# Antibody replacements against a DUF7734 domain-containing protein

The target was the DUF7734 domain-containing protein of Synechococcus elongatus.

Target sequence (residues cited without a prefix): MTLPIHQLEQYSLRHRDWVLRVLAEDQGKAVELLVFRGFSSSLTQPTDFDPDVPVLPASATIQSVQRFRSPYNAEQPLAPPQTWADFAAALEAE

Starting Fv (heavy chain H: and light chain L:, each numbered sequentially): VH: EVQLVESGGGLVQPGGSLRLSCAASGFTISDYDMHWVRKAPGKGLEWVARIELDNGKTRYADSVKGRFTISADTSKNTAYLQMNSLRAEDTAVYYCSRTGAGRSDLLEYWGQGTLVTVSS VL: DIQMTQSPSSLSASVGDRVTITCRASQDITIFLAWYQEKPGKAPKLLIYSAHNLISGVPSRFSGSRSGTDFTLTISSLQPEDFATYYCQQFNDDPWTFGQGTKVEIK

The predicted pose of the binder on its target:
Amino acid sequence: MTLPIHQLEQYSLRHRDWVLRVLAEDQGKAVELLVFRGFSSSLTQPTDFDPDVPVLPASATIQSVQRFRSPYNAEQPLAPPQTWADFAAALEAE
Amino acid sequence: EVQLVESGGGLVQPGGSLRLSCAASGFTISDYDMHWVRKAPGKGLEWVARIELDNGKTRYADSVKGRFTISADTSKNTAYLQMNSLRAEDTAVYYCSRTGAGRSDLLEYWGQGTLVTVSS
Amino acid sequence: DIQMTQSPSSLSASVGDRVTITCRASQDITIFLAWYQEKPGKAPKLLIYSAHNLISGVPSRFSGSRSGTDFTLTISSLQPEDFATYYCQQFNDDPWTFGQGTKVEIK
């Protein structure tokens, strides 16, 4: 089973004009990421990059995903935020 | 293991044409985006072009649109830059570059470059 | 097109110095900025992606940060191998653009 964040990274490669804003929780801590052209990056905190280690571990829970057109503008989403369940269902339809 | 070798540079007169090649080894170019970036003498880096080999789309810097064409021949694992209507300001070392993991726009791998000189 | 303005254009420093290089985007690019190191006769090397994430194998003395459209590359204790030219590059929108570069020289 592919990690949810890895699925989002692959989706961003199929939709290169989109930026995905991901809200997640990891061990009680809120995490906000942008996923763009196959890469996930935290908006607020620097991390050491290791391409073999996912930016969100399997223990993290994705709370919502929201699509934006590149270039990213937080005030101009393409759609409302979706729960992970709804977004994952849309991924399987593609 | 990943190697990119540019060739085809040289001296050409203004208005002339030149075709650069970027021979790739250690990976299959059709799995990645390929780019050209140039560095003019005494100046900084300038992104020139991209080809997205999964879908065939190309992108160009405004300074070269209509004059340069990026292409690839996957059977030869080689990318190309056809340069037409060359101008003195096109004088530069031309690098080809490949994106990193996940086909991101990170220019992680670079060749050593080939010099193009446009001079009368 | 998004313009990337680096400052300073050059600086002189000694081994052990803290070095700070600034890059400003002409419009909001969020975190979609990379830093490269270029040494004479060699191709550029990617150091940092998405404003603040070090590429694997890059020494921890390098760090990146963002405040709005202002981005900073910091070398906490300059080493002899760090004398090079550094470029920022935005990848938020086509065409991708580089800053004009900052040359770090021996004092």

All structures and binding effects described here came from computational prediction, not from measurement at the bench.

## Round 1: H:D54Y/L:F91L

The calculation disfavored H:D54Y/L:F91L relative to the starting design, which remained the incumbent. H:Asp54 in CDR-H2 had formed a salt bridge with Arg16, and L:Phe91 in CDR-L3 had rested against Phe36. The variant could not be placed reliably, so losing either the charge or the aromatic ring might have been responsible.

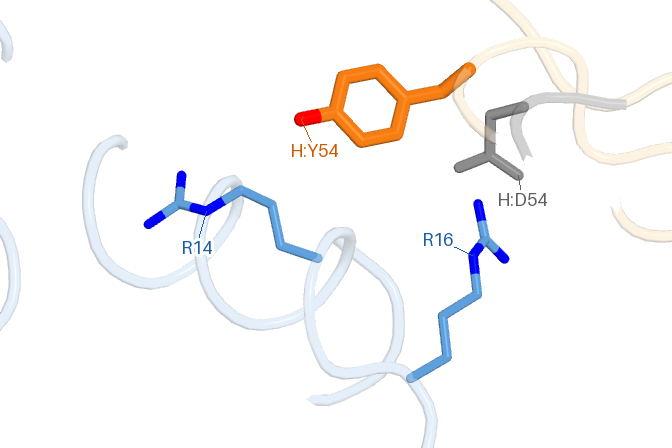
H:D54Y is shown near Arg14 and Arg16, with the old side chain gray, the new one orange and target residues blue. Dashes in these pictures mark polar contacts in a single prediction; the description keeps to bonds found in a majority of the models.

## Round 2: H:N55D/L:F32H

H:N55D/L:F32H was disfavored and yielded no dependable pose. H:Asn55 had only grazed Arg16, whereas L:Phe32 in CDR-L1 had covered Val19, Leu34 and Phe36. A smaller, more polar histidine plausibly suited that hydrophobic strand surface poorly, though its effect was not isolated.

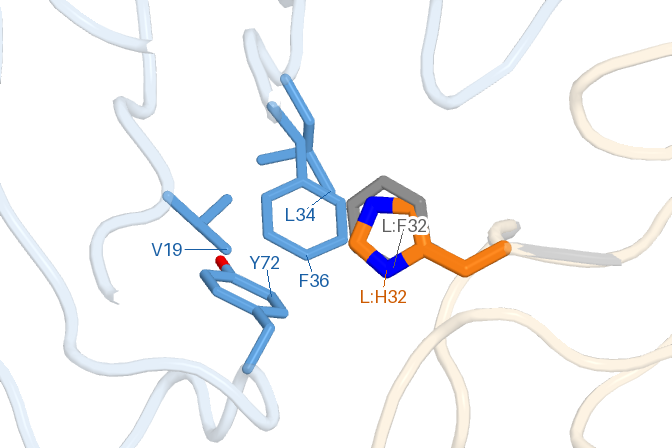
L:F32H is overlaid on the earlier pose beside Val19, Leu34, Phe36 and Tyr72.

## Round 3: L:N92F/L:W96Y

The calculation favored L:N92F/L:W96Y, and this CDR-L3 pair became part of the incumbent. L:Asn92 had touched Pro71 and hydrogen-bonded to Ser70 through its backbone. Phenylalanine gave up that bond but lay against both Pro71 and Tyr72, rings that suit an aromatic partner. L:Tyr96 hydrogen-bonded to Arg37, which tryptophan had hardly reached. Either change could have helped.

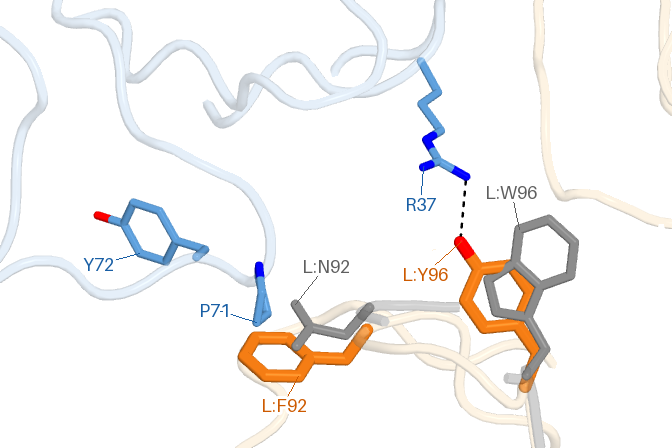
L:N92F/L:W96Y is shown with Arg37, Pro71 and Tyr72.

## Round 4: H:G102V/L:I55L

H:G102V/L:I55L left the calculation essentially indifferent and was not kept. In CDR-H3, valine skimmed Arg37, Gly38 and Phe39 much as glycine had. In CDR-L2, leucine lost isoleucine's packing against Phe49. Arg37 traded its hydrogen bond with L:Tyr96 for a salt bridge with H:Glu52 and a backbone bond with H:Ser104, so gains and losses may have cancelled.

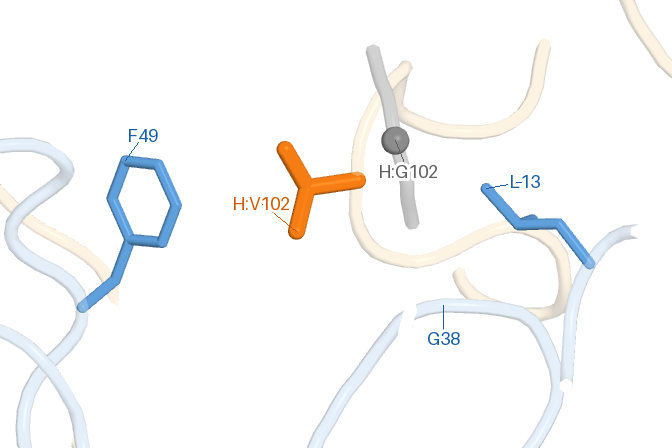
H:G102V is shown with Leu13, Gly38 and Phe49.

## Round 5: L:T30R/L:F92I

L:T30R/L:F92I was strongly disfavored. Both original residues had leaned on Tyr72, and L:Phe92 also on Pro71. No trustworthy pose emerged, but a long charged arginine and a branched isoleucine may together have spoiled the fit around this loop.

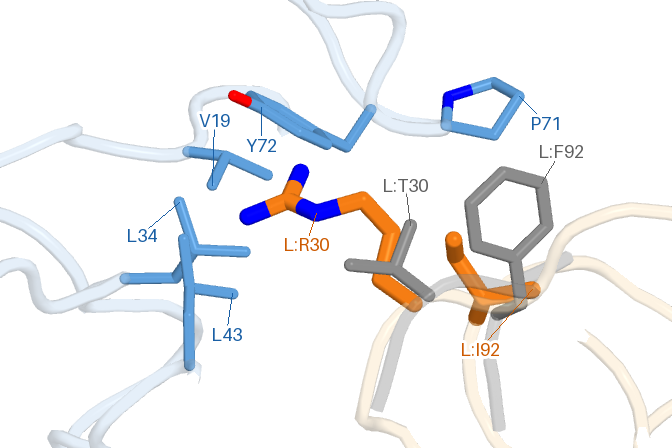
L:T30R/L:F92I is overlaid on the earlier pose near Leu34, Pro71 and Tyr72.

## Round 6: H:D31S/H:D105T

H:D31S/H:D105T was favored, and both replacements were carried forward. H:31 made no lasting target contact as either residue. In CDR-H3, H:Thr105 still packed against Arg37 but lacked the aspartate's salt bridge. Arg37 paired with H:Glu52 instead and lost its bond to L:Tyr96. With another acid available, a compact neutral residue may have suited H:105 better.

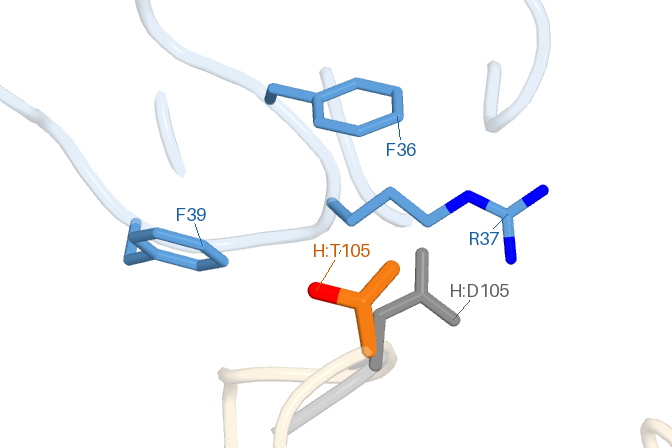
H:D105T is shown among Phe36, Arg37 and Phe39.

## Round 7: H:M34T/L:S56Q

The calculation favored H:M34T/L:S56Q, making this variant the incumbent. Neither methionine nor threonine at H:34 engaged the target steadily, and L:Gln56 merely brushed Phe49 and Asp50, where serine had made no stable contact. Elsewhere, H:Asp33 gained a salt bridge with Arg37, and L:His52 packed against Pro46. The benefit may have been indirect, through loop positioning, since the replaced residues' own contacts explained little.

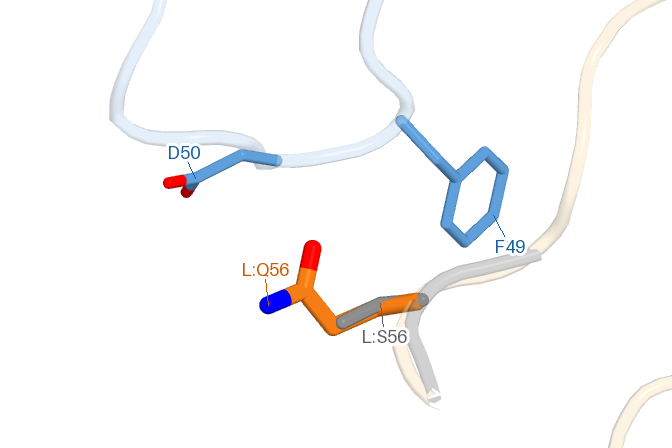
L:S56Q is shown beside Phe49 and Asp50.

## Round 8: H:G102V/H:T105Q

H:G102V/H:T105Q was heavily disfavored. In this incumbent, H:Gly102 made a backbone-to-backbone hydrogen bond with Phe39, which valine lost. H:Thr105 had packed against Arg37 and Phe39, while glutamine met Phe36 and Arg37. The H:Leu106 contact with Phe39 and the L:Phe91 contact with Phe36 also disappeared. Valine had been tolerated in round 4, so any cost it carried probably depended on the surrounding residues.

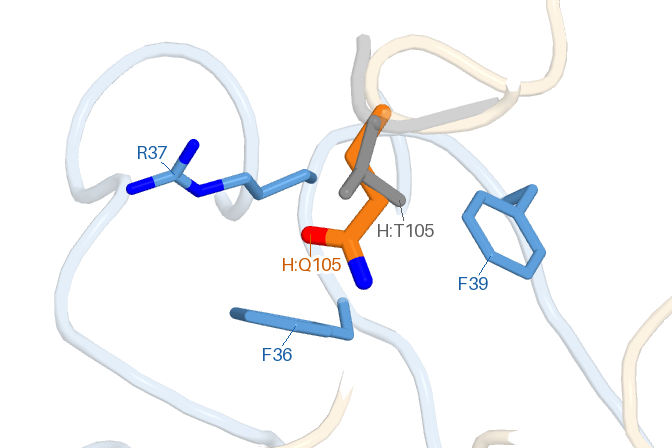
H:T105Q is shown with Phe36, Arg37 and Phe39.

## Round 9: H:T105Q/L:T30I

The calculation weighed strongly against H:T105Q/L:T30I. H:Gln105 kept Arg37 but again let go of Phe39. L:Ile30 touched Tyr72 as threonine had, while L:His52 lost its packing against Gln45. The recurring loss at Phe39 cast suspicion on glutamine without clearing isoleucine.

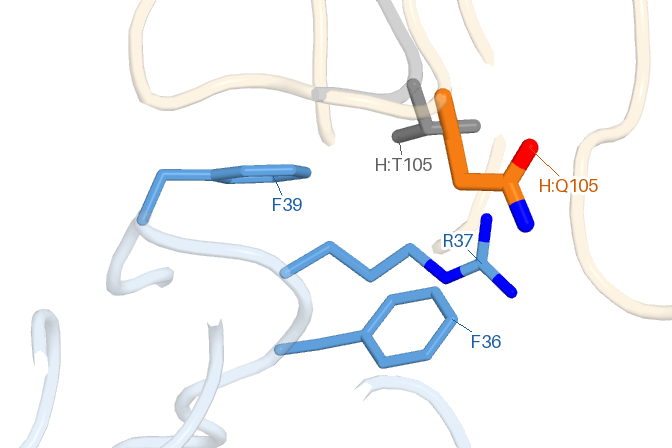
H:T105Q is drawn against Phe36, Arg37 and Phe39.

## Round 10: H:L53T/H:T105Q

H:L53T/H:T105Q was disfavored. H:53 had no persistent target contact before or after. H:Gln105 packed against Phe36 and Arg37 and hydrogen-bonded to Arg37, yet still missed Phe39. Across these pairings, threonine's short branched side chain seemed a better fit than a long amide.

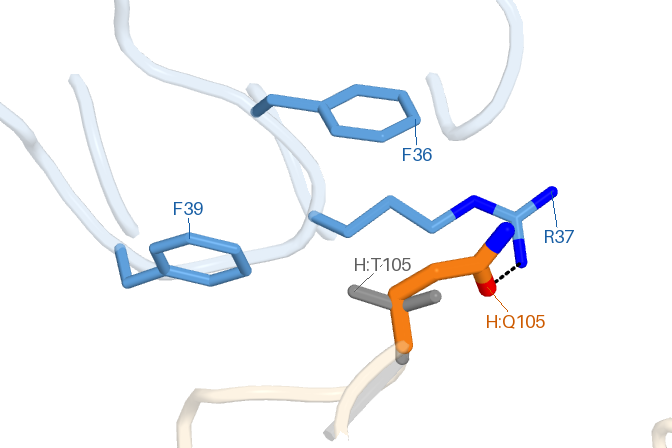
Phe36, Arg37 and Phe39 are drawn around H:T105Q.

## Round 11: H:D33W/L:F92W

H:D33W/L:F92W was sharply disfavored, with no credible placement on the target. H:Asp33 in CDR-H1 had bridged Arg16 and Arg37, a role that uncharged tryptophan cannot fill. The larger ring at L:92 might also have crowded Pro71 and Tyr72.

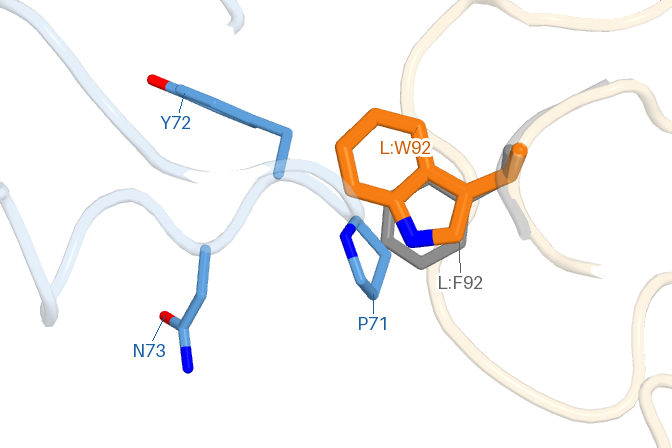
L:F92W is overlaid on the earlier pose near Pro71, Tyr72 and Asn73.

## Round 12: L:S50T/L:Y96N

The calculation disfavored L:S50T/L:Y96N by a wide margin. L:Thr50 in CDR-L2 retained serine's hydrogen bond to Ser41 and added packing against Phe39 and Ser41. L:Asn96 lost tyrosine's light touch on Phe36 and Arg37. Despite new packing elsewhere, H:Asp33 and H:Ser104 lost bonds to Arg37, and H:Gly102 its bond to Phe39. The extra methyl or the missing ring may have displaced CDR-H3.

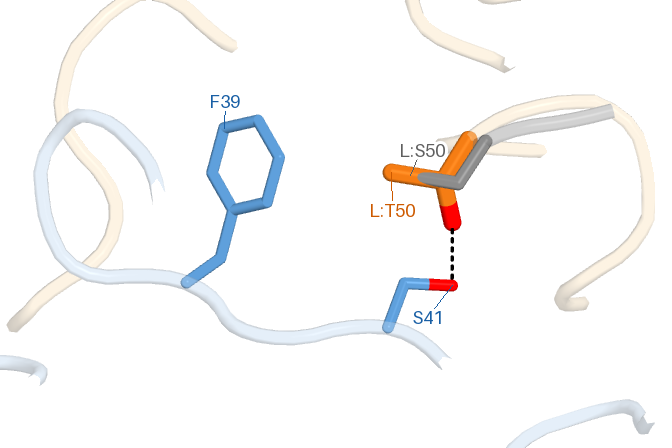
L:S50T is shown beside Phe39 and Ser41.

## Round 13: H:D54S/L:F92Y

H:D54S/L:F92Y was strongly disfavored. H:Ser54 lost the salt bridge to Arg16, and the antibody shifted on the target. L:Tyr92 left Pro71 and Tyr72 to pack against Phe36 and Ser70, hydrogen-bonding to Ser70 and, through its backbone, to Arg37. H:Asp33 lost Arg16 and Arg37, which new heavy-chain contacts with Pro51 and Asp52 apparently did not offset.

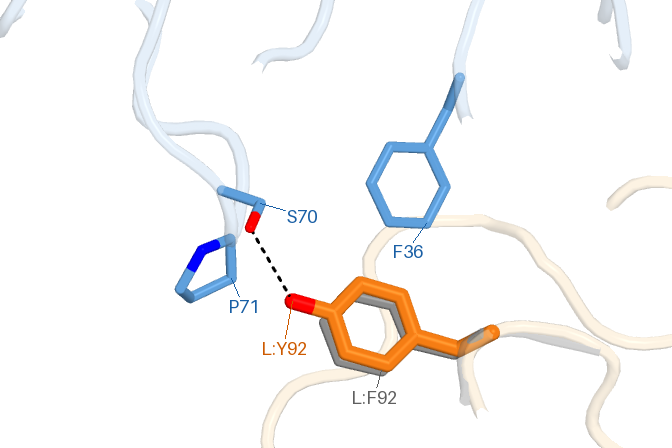
L:F92Y is shown near Phe36, Ser70 and Pro71, with the old binder overlaid on the new pose.

## Round 14: L:Y49E/L:I55F

L:Y49E/L:I55F fared much worse than the incumbent in the calculation. Glutamate at framework position L:49 still touched Phe39, but put a charge where tyrosine had offered a ring, probably a poor match. L:Phe55 lost isoleucine's faint contact with Phe49. H:Asp33 also parted from Arg37, although L:Asn53 gained a hydrogen bond to Ser41.

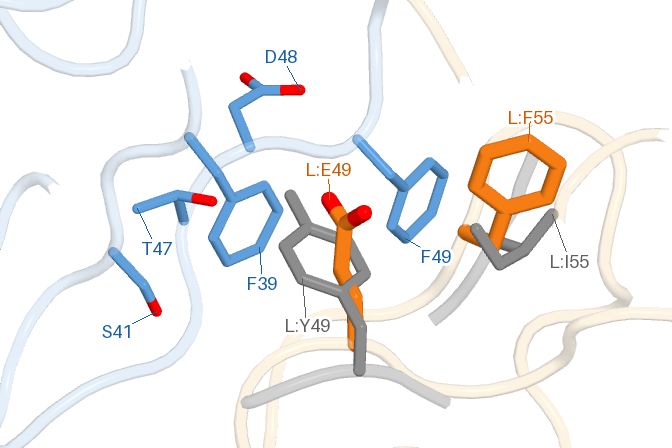
L:Y49E/L:I55F is shown with Phe39, Ser41, Thr47 and Phe49.

## Round 15: H:D54S/H:G102I

The calculation disfavored H:D54S/H:G102I. Serine again gave up the Arg16 salt bridge. H:Ile102 only skimmed Arg37, Gly38 and Phe39, losing glycine's backbone bond as valine had in round 8. Branched side chains may have hindered the close approach that this bond requires.

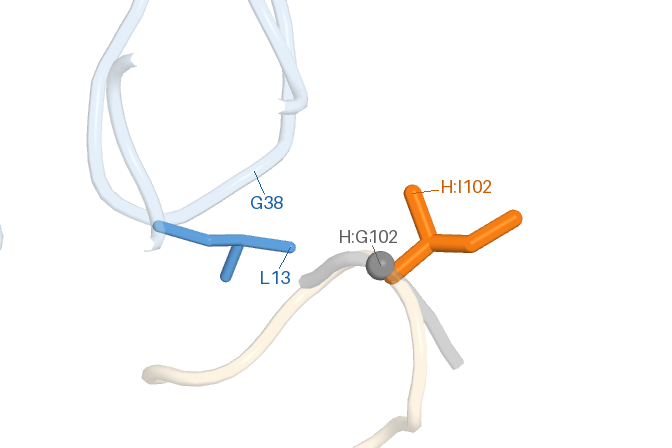
H:G102I is shown near Leu13 and Gly38.

## Round 16: H:D33W/L:D93F

H:D33W/L:D93F was heavily disfavored, and its pose was too uncertain to interpret. L:Asp93 had rested against Pro71, and H:Asp33 had paired with Arg16 and Arg37. The resemblance to round 11 pointed toward H:Trp33, although it was never tried alone.

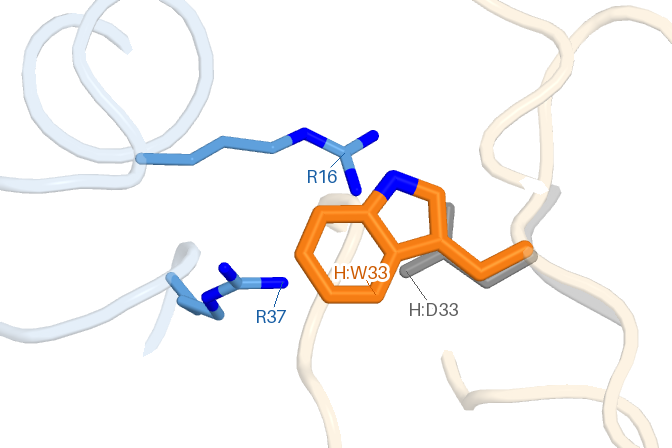
H:D33W is overlaid on the earlier pose beside Arg16 and Arg37.

## Round 17: L:T30A/L:I55K

The calculation strongly disfavored L:T30A/L:I55K. Alanine only grazed Leu34 and Tyr72, apparently too short to reproduce threonine's packing on Tyr72. L:Lys55 lost the slight contact with Phe49. Farther away, H:Gly102 and H:Arg103 lost their hold on Phe39, and H:Asp33 its bridge to Arg37.

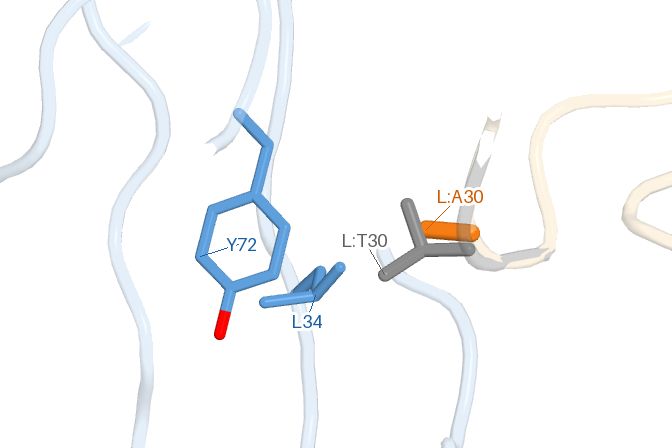
L:T30A is shown with Leu34 and Tyr72.

## Round 18: H:S104D/L:F32Y

H:S104D/L:F32Y was disfavored by a large margin. H:Ser104 had bonded to the Arg37 backbone through both its main chain and its hydroxyl. Aspartate, whose carboxylate cannot donate such a bond, lay against Phe39 instead. L:Tyr32 kept phenylalanine's contacts with Leu34 and Phe36, but L:His52 lost its bond to Ser42 and packing on Gln45, and L:Asn53 its packing on Thr47.

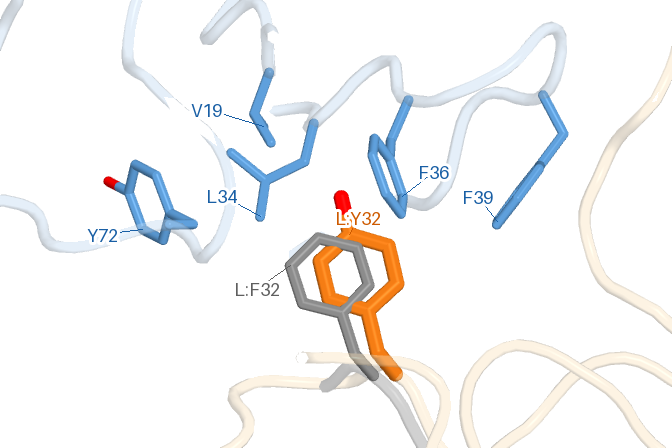
L:F32Y is shown among Val19, Leu34, Phe36, Phe39 and Tyr72.

## The resulting design

The best design was the round 7 incumbent, carrying H:D31S/H:M34T/H:D105T/L:S56Q/L:N92F/L:W96Y. The calculation strongly favored it over the start, with moderate confidence in the predicted interface.

Final sequence: VH: EVQLVESGGGLVQPGGSLRLSCAASGFTISSYDTHWVRKAPGKGLEWVARIELDNGKTRYADSVKGRFTISADTSKNTAYLQMNSLRAEDTAVYYCSRTGAGRSTLLEYWGQGTLVTVSS VL: DIQMTQSPSSLSASVGDRVTITCRASQDITIFLAWYQEKPGKAPKLLIYSAHNLIQGVPSRFSGSRSGTDFTLTISSLQPEDFATYYCQQFFDDPYTFGQGTKVEIK

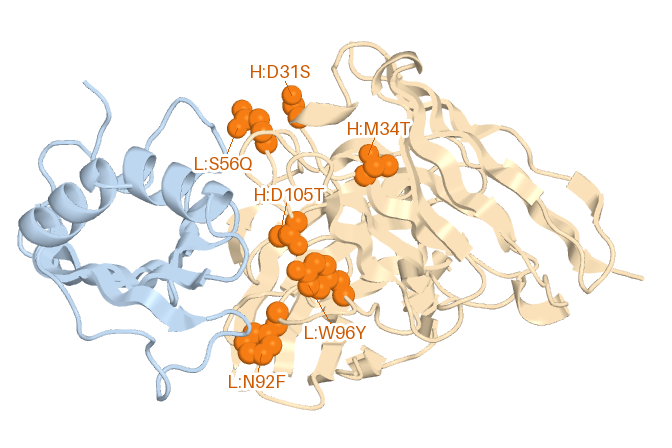
The whole final complex is shown with the target pale blue, the binder pale orange and side chains differing from the start as orange spheres.

## What the predictions favored for this target

Because replacements came in pairs, each positional preference was an inference. The predictions favored acids facing Arg16 and Arg37, at H:33, H:52 and H:54, while H:105 did well as a neutral threonine. They also favored a CDR-H3 close to the Arg37–Phe39 backbone, with H:Gly102 and H:Ser104 supplying hydrogen bonds and H:Thr105 and H:Leu106 packing against Phe39.

On the light chain, the favored design set aromatic rings against hydrophobic surfaces: L:Phe32 on Leu34 and Phe36, L:Tyr49 on Phe39, L:Phe91 on Phe36 and Phe39, and L:Phe92 on Pro71 and Tyr72, supported by L:Thr30. Polar L:Ser50, L:His52 and L:Asn53 bonded along the stretch from Ser41 to Thr47.

The predictions argued against removing the acids at H:33 or H:54, putting glutamine at H:105, adding bulk at H:102 once its backbone bond had formed, and making the aromatic contacts more polar. Even tyrosine for phenylalanine appeared only in disfavored variants, and a new local contact seldom seemed to compensate for a loosened hold on Arg37 and Phe39.